# Gripping the loops of an Immunity protein 35 domain

This site on the Immunity protein 35 domain-containing protein posed an awkward chemical problem. Much of it was loop, rich in alanine, glycine and other small residues, so a binder had to satisfy exposed backbone groups while finding enough nonpolar surface to bury. The starting design was a 76-residue helical minibinder. None of these binders was made or tested; all structures and binding effects were predicted.

Target sequence: MIQLEEARRRVEAVLASDEEPVAITHELEVVEGWLFCFQSLRYLQSGEISDALAGNGPIFVDRHTGEQHALGTAYPPEDALRQHLASRALPSDAAAADF

Starting binder: MSLEEILLKLMEIYIEEYKKYGKVKIKSIEEKFKEIDPENADVAYAFIEEIFSQPNPDKEFIELYNDLVKLEKEQQ

Predicted complex (target, then binder):
């Protein structure tokens, strides 16, 4: 299980791999972990729409596994997470479950 | 190009960028549109600014695109 500070550091490391500087703009804590919203640093400084990112859905970090998941942009972050978690819960055949 | 055609072309460029990179640089869309139709680039830039002044530009863009595709089919 990880803490917020480690989760943020991991997201920042992934975002730093981008050619263009990107910054975390918003952090949401949920039961399952954290959601990190992000945007172009240049846009945050300039306000020029040309500098903005679109399609930049939040990154979910699972507090138990430390795994990161890029979510979609069509819904607010919490709703996007619910859809992501629902897709994870796709049943494997219970009669054939790994034990 | 009509207003509708300009918006549809912008959305096509947006989708291609999103599929390639998982996100979209607005400057890249503007540059690609200017290459295709420099005569209408100022109109395209104005639409981009209008859409991205909204609270959720991505959702707004998708909804507008779907409406325009439907309208264009009904006019044919």
């Amino acid at each position: 299980m990880i803490q917020l500070e480690e989760a943020r550091r991991r997201v920042e490391a992934v975002l730093a791999s981008d050619e263009e500087p990107v910054a975390i703009t918003h952090e949401l804590e949920v039961v399952e972990g954290w959601l990190f919203c992000f945007q172009s640093l240049r846009y945050l400084q300039s306000g020029e729409i040309s500098d903005a990112l679109a399609g930049n859905g939040p990154i979910f970090v699972d507090r138990h596994t430390g795994e990161q998941h890029a979510l979609g942009t069509a819904y607010p972050p919490e709703d996007a997470l619910r859809q992501h978690l629902a897709s994870r819960a796709l049943p494997s055949d219970a009669a054939a479950a790994d034990f | 190009m009509s207003l509708e055609e300009i918006l549809l072309k912008l959305m096509e460029i947006y989708i291609e960028e999103y599929k390639k990179y998982g996100k979209v640089k607005i400057k890249s869309i503007e540059e690609k549109f200017k290459e295709i139709d420099p005569e209408n680039a100022d109109v395209a830039y104005a639409f981009i600014e209008e859409i991205f002044s909204q609270p959720n530009p991505d959702k707004e863009f998708i909804e507008l695109y779907n409406d325009l595709v439907k309208l264009e089919k009904e006019q044919q």

In the starting model, binder Val24, Ile26 and Lys27 formed backbone hydrogen bonds with target Ala54, Ala52 and Ser50, respectively. The binder's third helix covered target Ile49, and its fourth reached target Thr73. Each mutant was built on and compared with the baseline, the best design up to that point.

## Val24Met

Predicted affinity for the Val24Met mutant went down. Val24, in the loop after the binder's first helix, had rested against target Ala54 while pairing with its backbone. The mutant could not be placed reliably on the target, perhaps because the longer methionine did not fit where the two backbones met. Valine stayed.

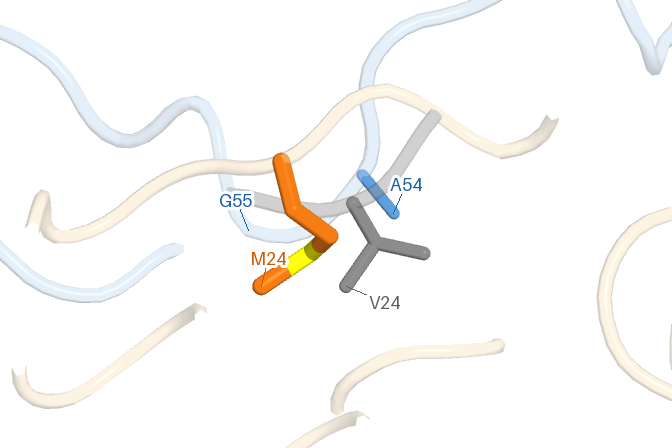
Val24Met is shown with the old side chain in gray, the new one in orange, and target Ala54 and Gly55 in blue. Dashes in these pictures mark polar contacts in a single prediction; the discussion ignores those that don't recur across predictions.

## Ile26Leu

Introducing Ile26Leu lowered predicted binding. Ile26, in the binder's second helix, had nestled against target Ile49, Ser50 and Ala52, and the leucine model gave no dependable arrangement. Leucine is similar in size but branches farther from the backbone, which suggested that shape mattered here. The mutation was dropped.

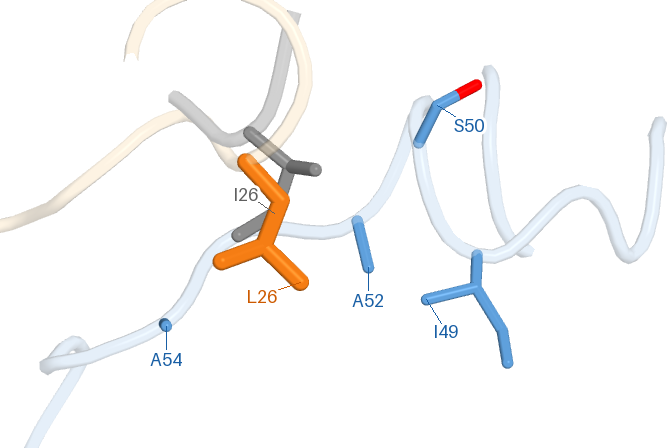
Ile26Leu is shown beside target Ile49, Ser50, Ala52 and Ala54.

## Phe52Met and Lys59Val

Together, Phe52Met and Lys59Val gave what was predicted to be a better binder. In the binder's third helix, Met52 took over the phenylalanine's contact with target Ile49. In the fourth, Lys59 had only grazed target Ala74, whereas Val59 lay against target Tyr75, a plausible partner for a small nonpolar group. Binder Tyr14 lost its contact with target Ala54. Neither mutation was tried alone, so the gain belonged to the pair, and both entered the baseline.

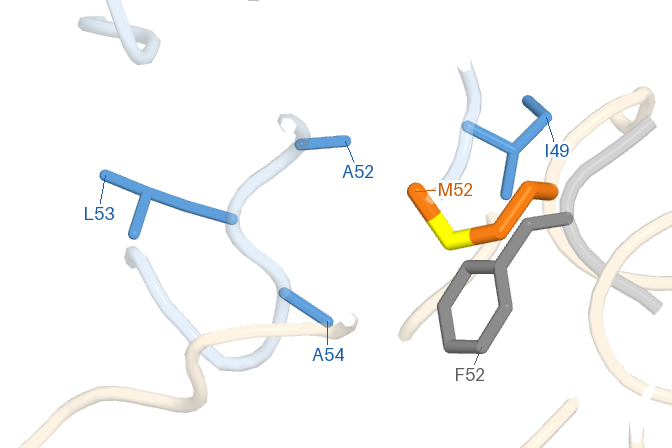
Phe52Met is shown beside target Ile49, Ala52, Leu53 and Ala54.

## Met52Leu

Against the target, the Met52Leu form was predicted to perform far worse than the baseline. Binder Met52 had covered target Ile49, but with leucine no reliable complex emerged. Both side chains are hydrophobic, so leucine's forked shape was the likelier difficulty. Methionine was retained.

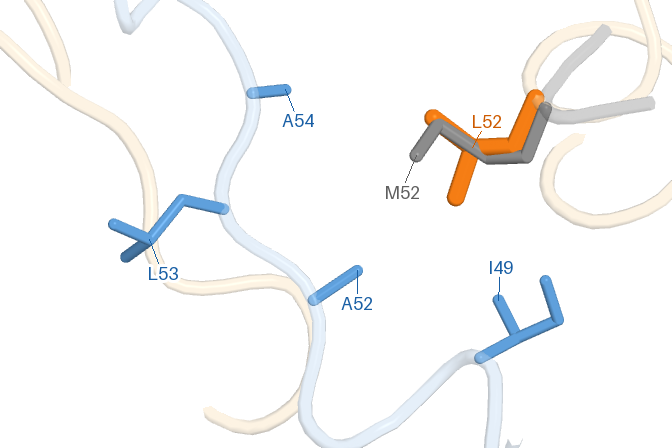
Met52Leu appears with target Ile49, Ala52, Leu53 and Ala54.

## Ile62Gln

Following Ile62Gln, the binder was predicted to bind more strongly. Isoleucine at this fourth-helix position had touched target Thr73, Ala74 and Phe99. Glutamine instead lay against target Asp98 and Phe99 and hydrogen-bonded to the Asp98 backbone, so its amide may have suited the exposed end of the target chain.

Elsewhere, binder Tyr14, Tyr18 and Lys23 gained contacts with target Ala54, Ala97 and Asn56, respectively, while binder Asp58 left target Ala54 and binder Val59 left target Tyr75. Gln62 was carried forward.

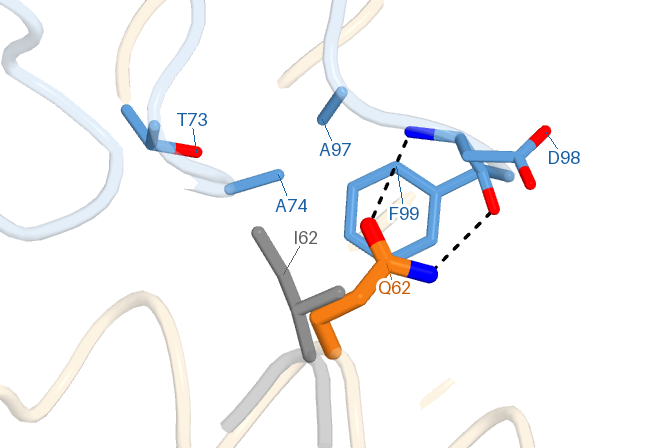
Ile62Gln is shown among target Thr73, Ala74, Ala97, Asp98 and Phe99.

## Asn56Ser

Predicted affinity for the Asn56Ser mutant stayed about the same. In this baseline, neither residue made a lasting target contact from the loop before the binder's fourth helix. A new contact between binder Lys27 and target Ser50 brought no evident benefit, and serine was not adopted.

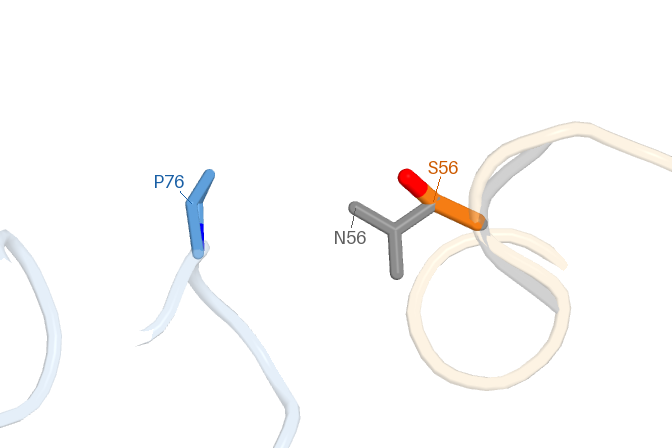
Asn56Ser is shown near target Pro76.

## Val24Glu

Introducing Val24Glu sharply lowered predicted binding. The mutant had no trustworthy placement on the target. Glutamate put a longer, charged side chain where binder Val24 had met the methyl group of target Ala54, probably adding a desolvation cost to the poor fit suspected for methionine. The baseline stood.

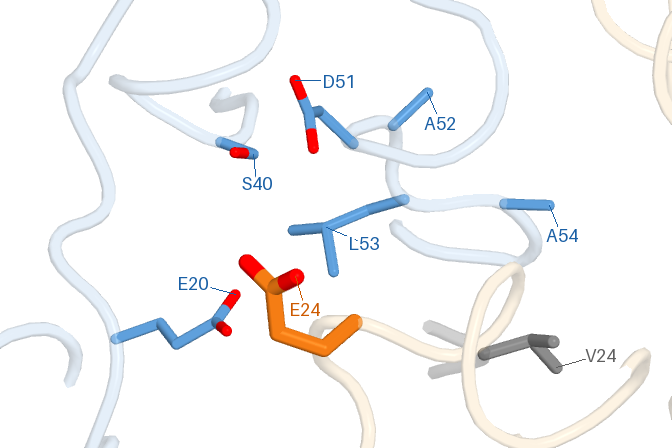
Val24Glu is overlaid on the earlier design's pose, near target Glu20, Ser40, Asp51 and Ala54.

## Ile26Ser

Ile26Ser was computed to be a far worse binder. Serine offered little to replace the hydrocarbon that binder Ile26 had laid against target Ile49, Ser50 and Ala52, and the modelled complex became uncertain. Together with the leucine result, this implied a need for both nonpolar bulk and a particular shape. Isoleucine stayed.

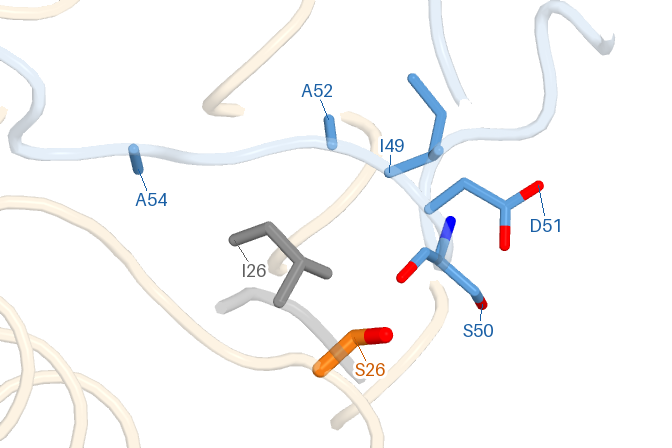
Ile26Ser is overlaid on the earlier design's pose, beside target Ile49, Ser50 and Ala52.

## Lys23Gly

The Lys23Gly form performed far worse than the baseline in the predictions. From the binder's first loop, Lys23 had formed a salt bridge with target Asp18 and stretched along target Phe38, Leu53 and Asn56. The glycine mutant found no convincing position. Removing the whole side chain may have cost packing and loosened the loop beside the paired backbones. Lysine was kept.

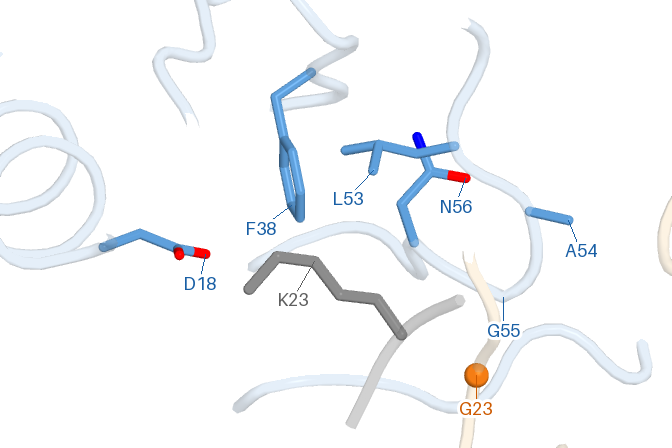
Lys23Gly is shown with target Asp18, Phe38, Leu53 and Asn56.

## Met52Ile

Following Met52Ile, the binder was expected to bind much more weakly. No reliable model showed what replaced the contact between binder Met52 and target Ile49. As with leucine, a branched aliphatic side chain seemed unable to follow the path of the flexible methionine, and the mutation was discarded.

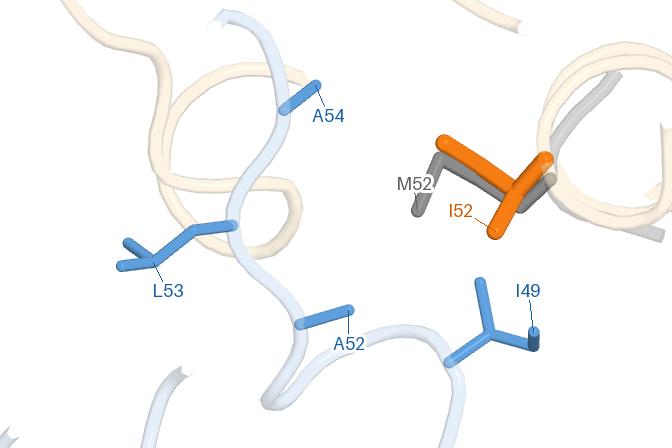
Met52Ile appears beside target Ile49, Ala52, Leu53 and Ala54.

## Asp58Glu and Gln62Ile

Predicted affinity for the mutant combining Asp58Glu and Gln62Ile fell steeply. In the binder's fourth helix, Asp58 had hydrogen-bonded to the backbone of target Gly55 and touched target Thr73, while Gln62 had held target Asp98 and Phe99. The new contacts could not be assigned with confidence. Restoring isoleucine undid an earlier gain, and the longer glutamate may have crowded the target, but their effects could not be separated. Neither was kept.

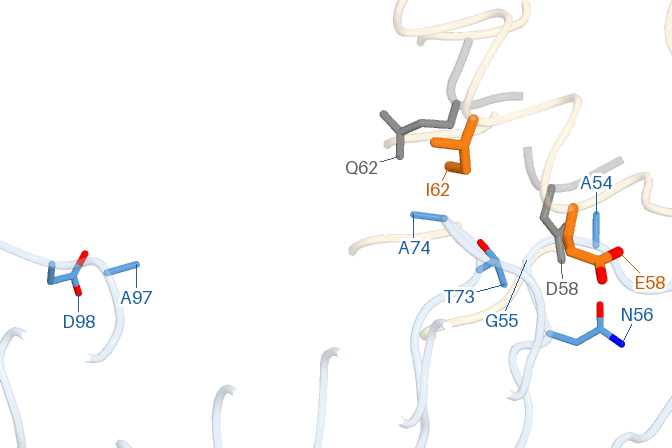
Asp58Glu and Gln62Ile are shown with target Gly55, Thr73, Ala74 and Asp98.

## Asp58Val

Introducing Asp58Val greatly lowered predicted binding. Binder Asp58 had sat close to target Gly55 and Thr73, and the valine mutant yielded no dependable complex. Valine's branch next to the backbone may have been too bulky for that space. The baseline was unchanged.

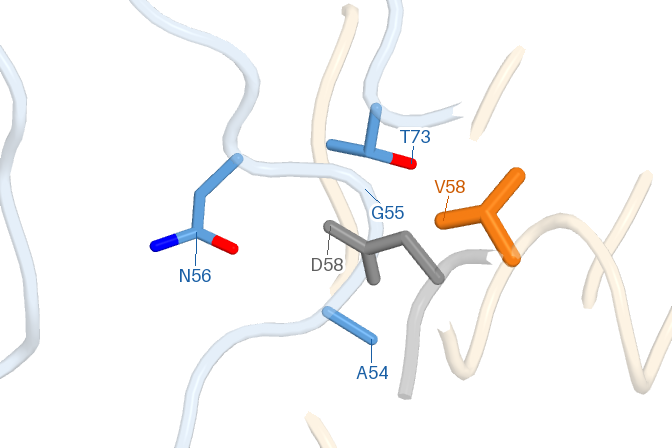
Asp58Val is shown beside target Ala54, Gly55, Asn56 and Thr73.

## Lys23Thr

Lys23Thr was predicted to be a roughly neutral change. Threonine gave up the salt bridge to target Asp18 and the contact with Leu53, but lay against target Phe38, Gly55 and Asn56. Binder Gln62 also lost contact with target Phe99. Set beside the glycine result, this suggested that packing or loop restraint mattered more than charge at binder position 23. Lysine remained in the baseline.

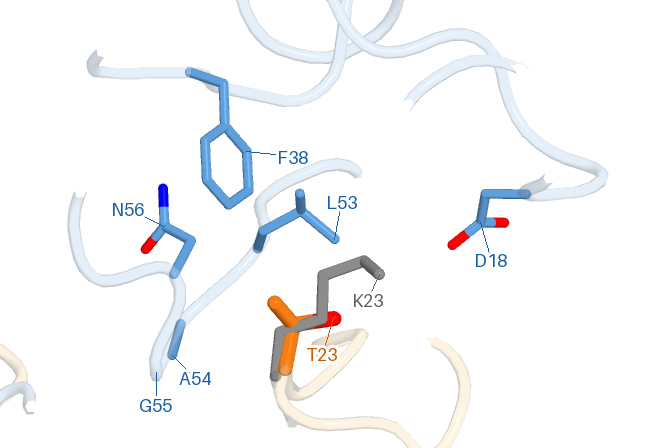
Lys23Thr appears with target Asp18, Phe38, Gly55 and Asn56.

## Ile48Leu

Against the target, the modelled Ile48Leu form performed worse than the baseline. Either side chain only brushed target Ile49 from the binder's third helix, although binder Lys25 lost its contact with target Leu53. The contacts at the mutated position did not explain the decline, and isoleucine stayed.

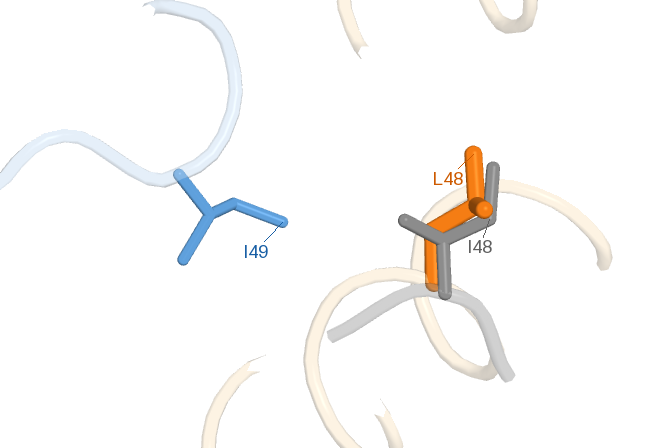
Ile48Leu is shown near target Ile49.

## Met52Asp

Following Met52Asp, predicted binding was far weaker. A short carboxylate replaced the nonpolar chain that had covered target Ile49, and no credible complex resulted. Burying a charge against that hydrocarbon was probably costly, so the binder kept Met52.

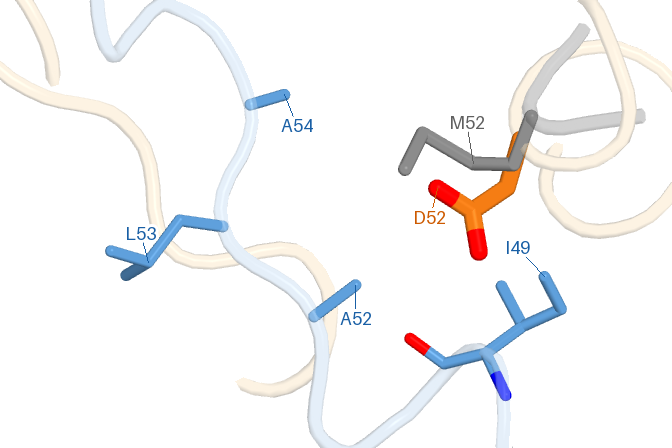
Met52Asp is overlaid on the earlier design's pose, beside target Ile49, Ala52, Leu53 and Ala54.

## Asp58Gly

Predicted affinity for the Asp58Gly mutant went up. Glycine surrendered the aspartate's hydrogen bond and only skimmed target Gly55 and Thr73. Meanwhile, in the binder's first helix, Met11 reached target Phe99, and Tyr18 exchanged its contact with target Ala97 for packing and a hydrogen bond with target Asp98. Binder Lys25 left target Leu53, and binder Gln62 lost its bond to the target's Asp98 backbone.

Removing the side chain may have let the helices settle more favorably against the target, a reading consistent with the poor results for valine and the glutamate-containing pair. Gly58 joined the baseline.

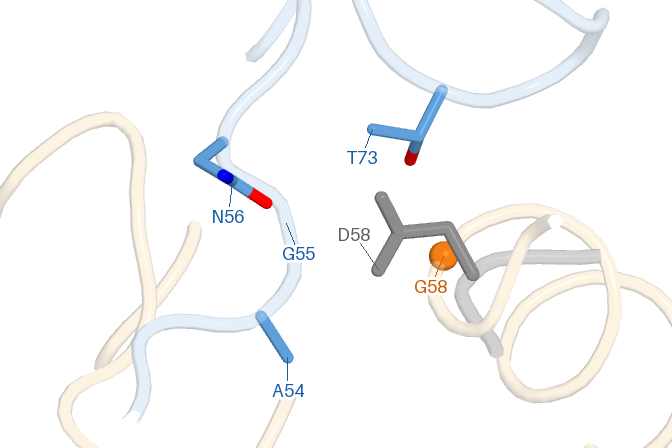
Asp58Gly is shown beside target Ala54, Gly55, Asn56 and Thr73.

## Asn56His

Introducing Asn56His raised predicted binding. By this stage binder Asn56 rested on target Pro76, and histidine kept that contact, perhaps offering a broader face to the proline ring. Binder Gln62 gained packing and a hydrogen bond with target Thr73, plus a bond to the backbone of target Ala74. It lost a bond to the backbone of target Phe99, and binder Val59 lost its backbone bond with target Thr73. The benefit may therefore have been partly indirect. His56 was kept.

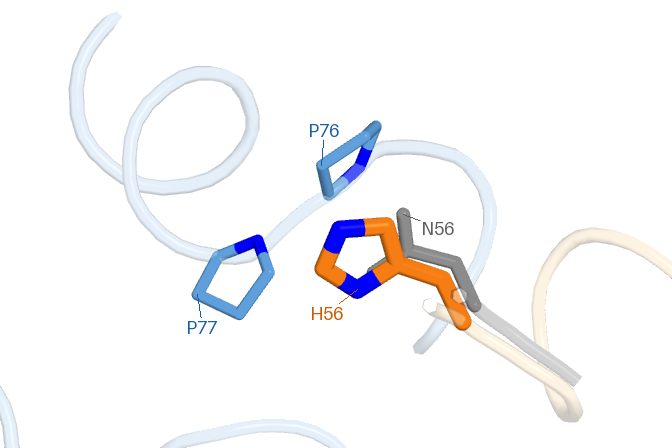
Asn56His is shown with target Pro76 and Pro77.

## The resulting design and what the site favored

The best design carried Phe52Met, Asn56His, Asp58Gly, Lys59Val and Ile62Gln. It was predicted to bind far better than the starting design, with a confidently modelled interface.

Final binder: MSLEEILLKLMEIYIEEYKKYGKVKIKSIEEKFKEIDPENADVAYAFIEEIMSQPHPGVEFQELYNDLVKLEKEQQ

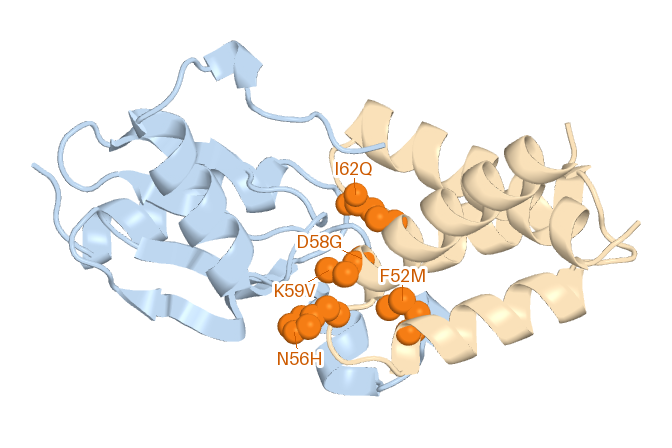
The final complex is shown with the target in pale blue, the binder in pale orange, and the side chains changed from the start as orange spheres.

The predictions favored a binder that paired its backbone with target Ser50, Ala52 and Ala54 and surrounded those bonds with closely fitted nonpolar side chains. That meant valine at binder position 24, against target Ala54, and isoleucine at 26 and methionine at 52, around target Ile49. Binder position 23 appeared to need a side chain against target Phe38 and Asn56, with lysine and threonine serving about equally.

Across the rest of the interface, the models favored histidine at binder position 56 against target Pro76, glycine at 58, and glutamine at 62 within reach of the target backbone. Binder Val59 met target Tyr75 and Pro76, though its contribution was never isolated. Binder Met11, Tyr14, Ile15, Tyr18 and Tyr65 gathered around target Phe99 but were never varied.

The predictions argued against acidic residues at binder positions 24 and 52, serine at 26, glycine at 23 and valine at 58. They also disfavored seemingly mild hydrophobic swaps at 24, 26, 48 and 52, where side-chain shape appeared to matter as well as nonpolar character.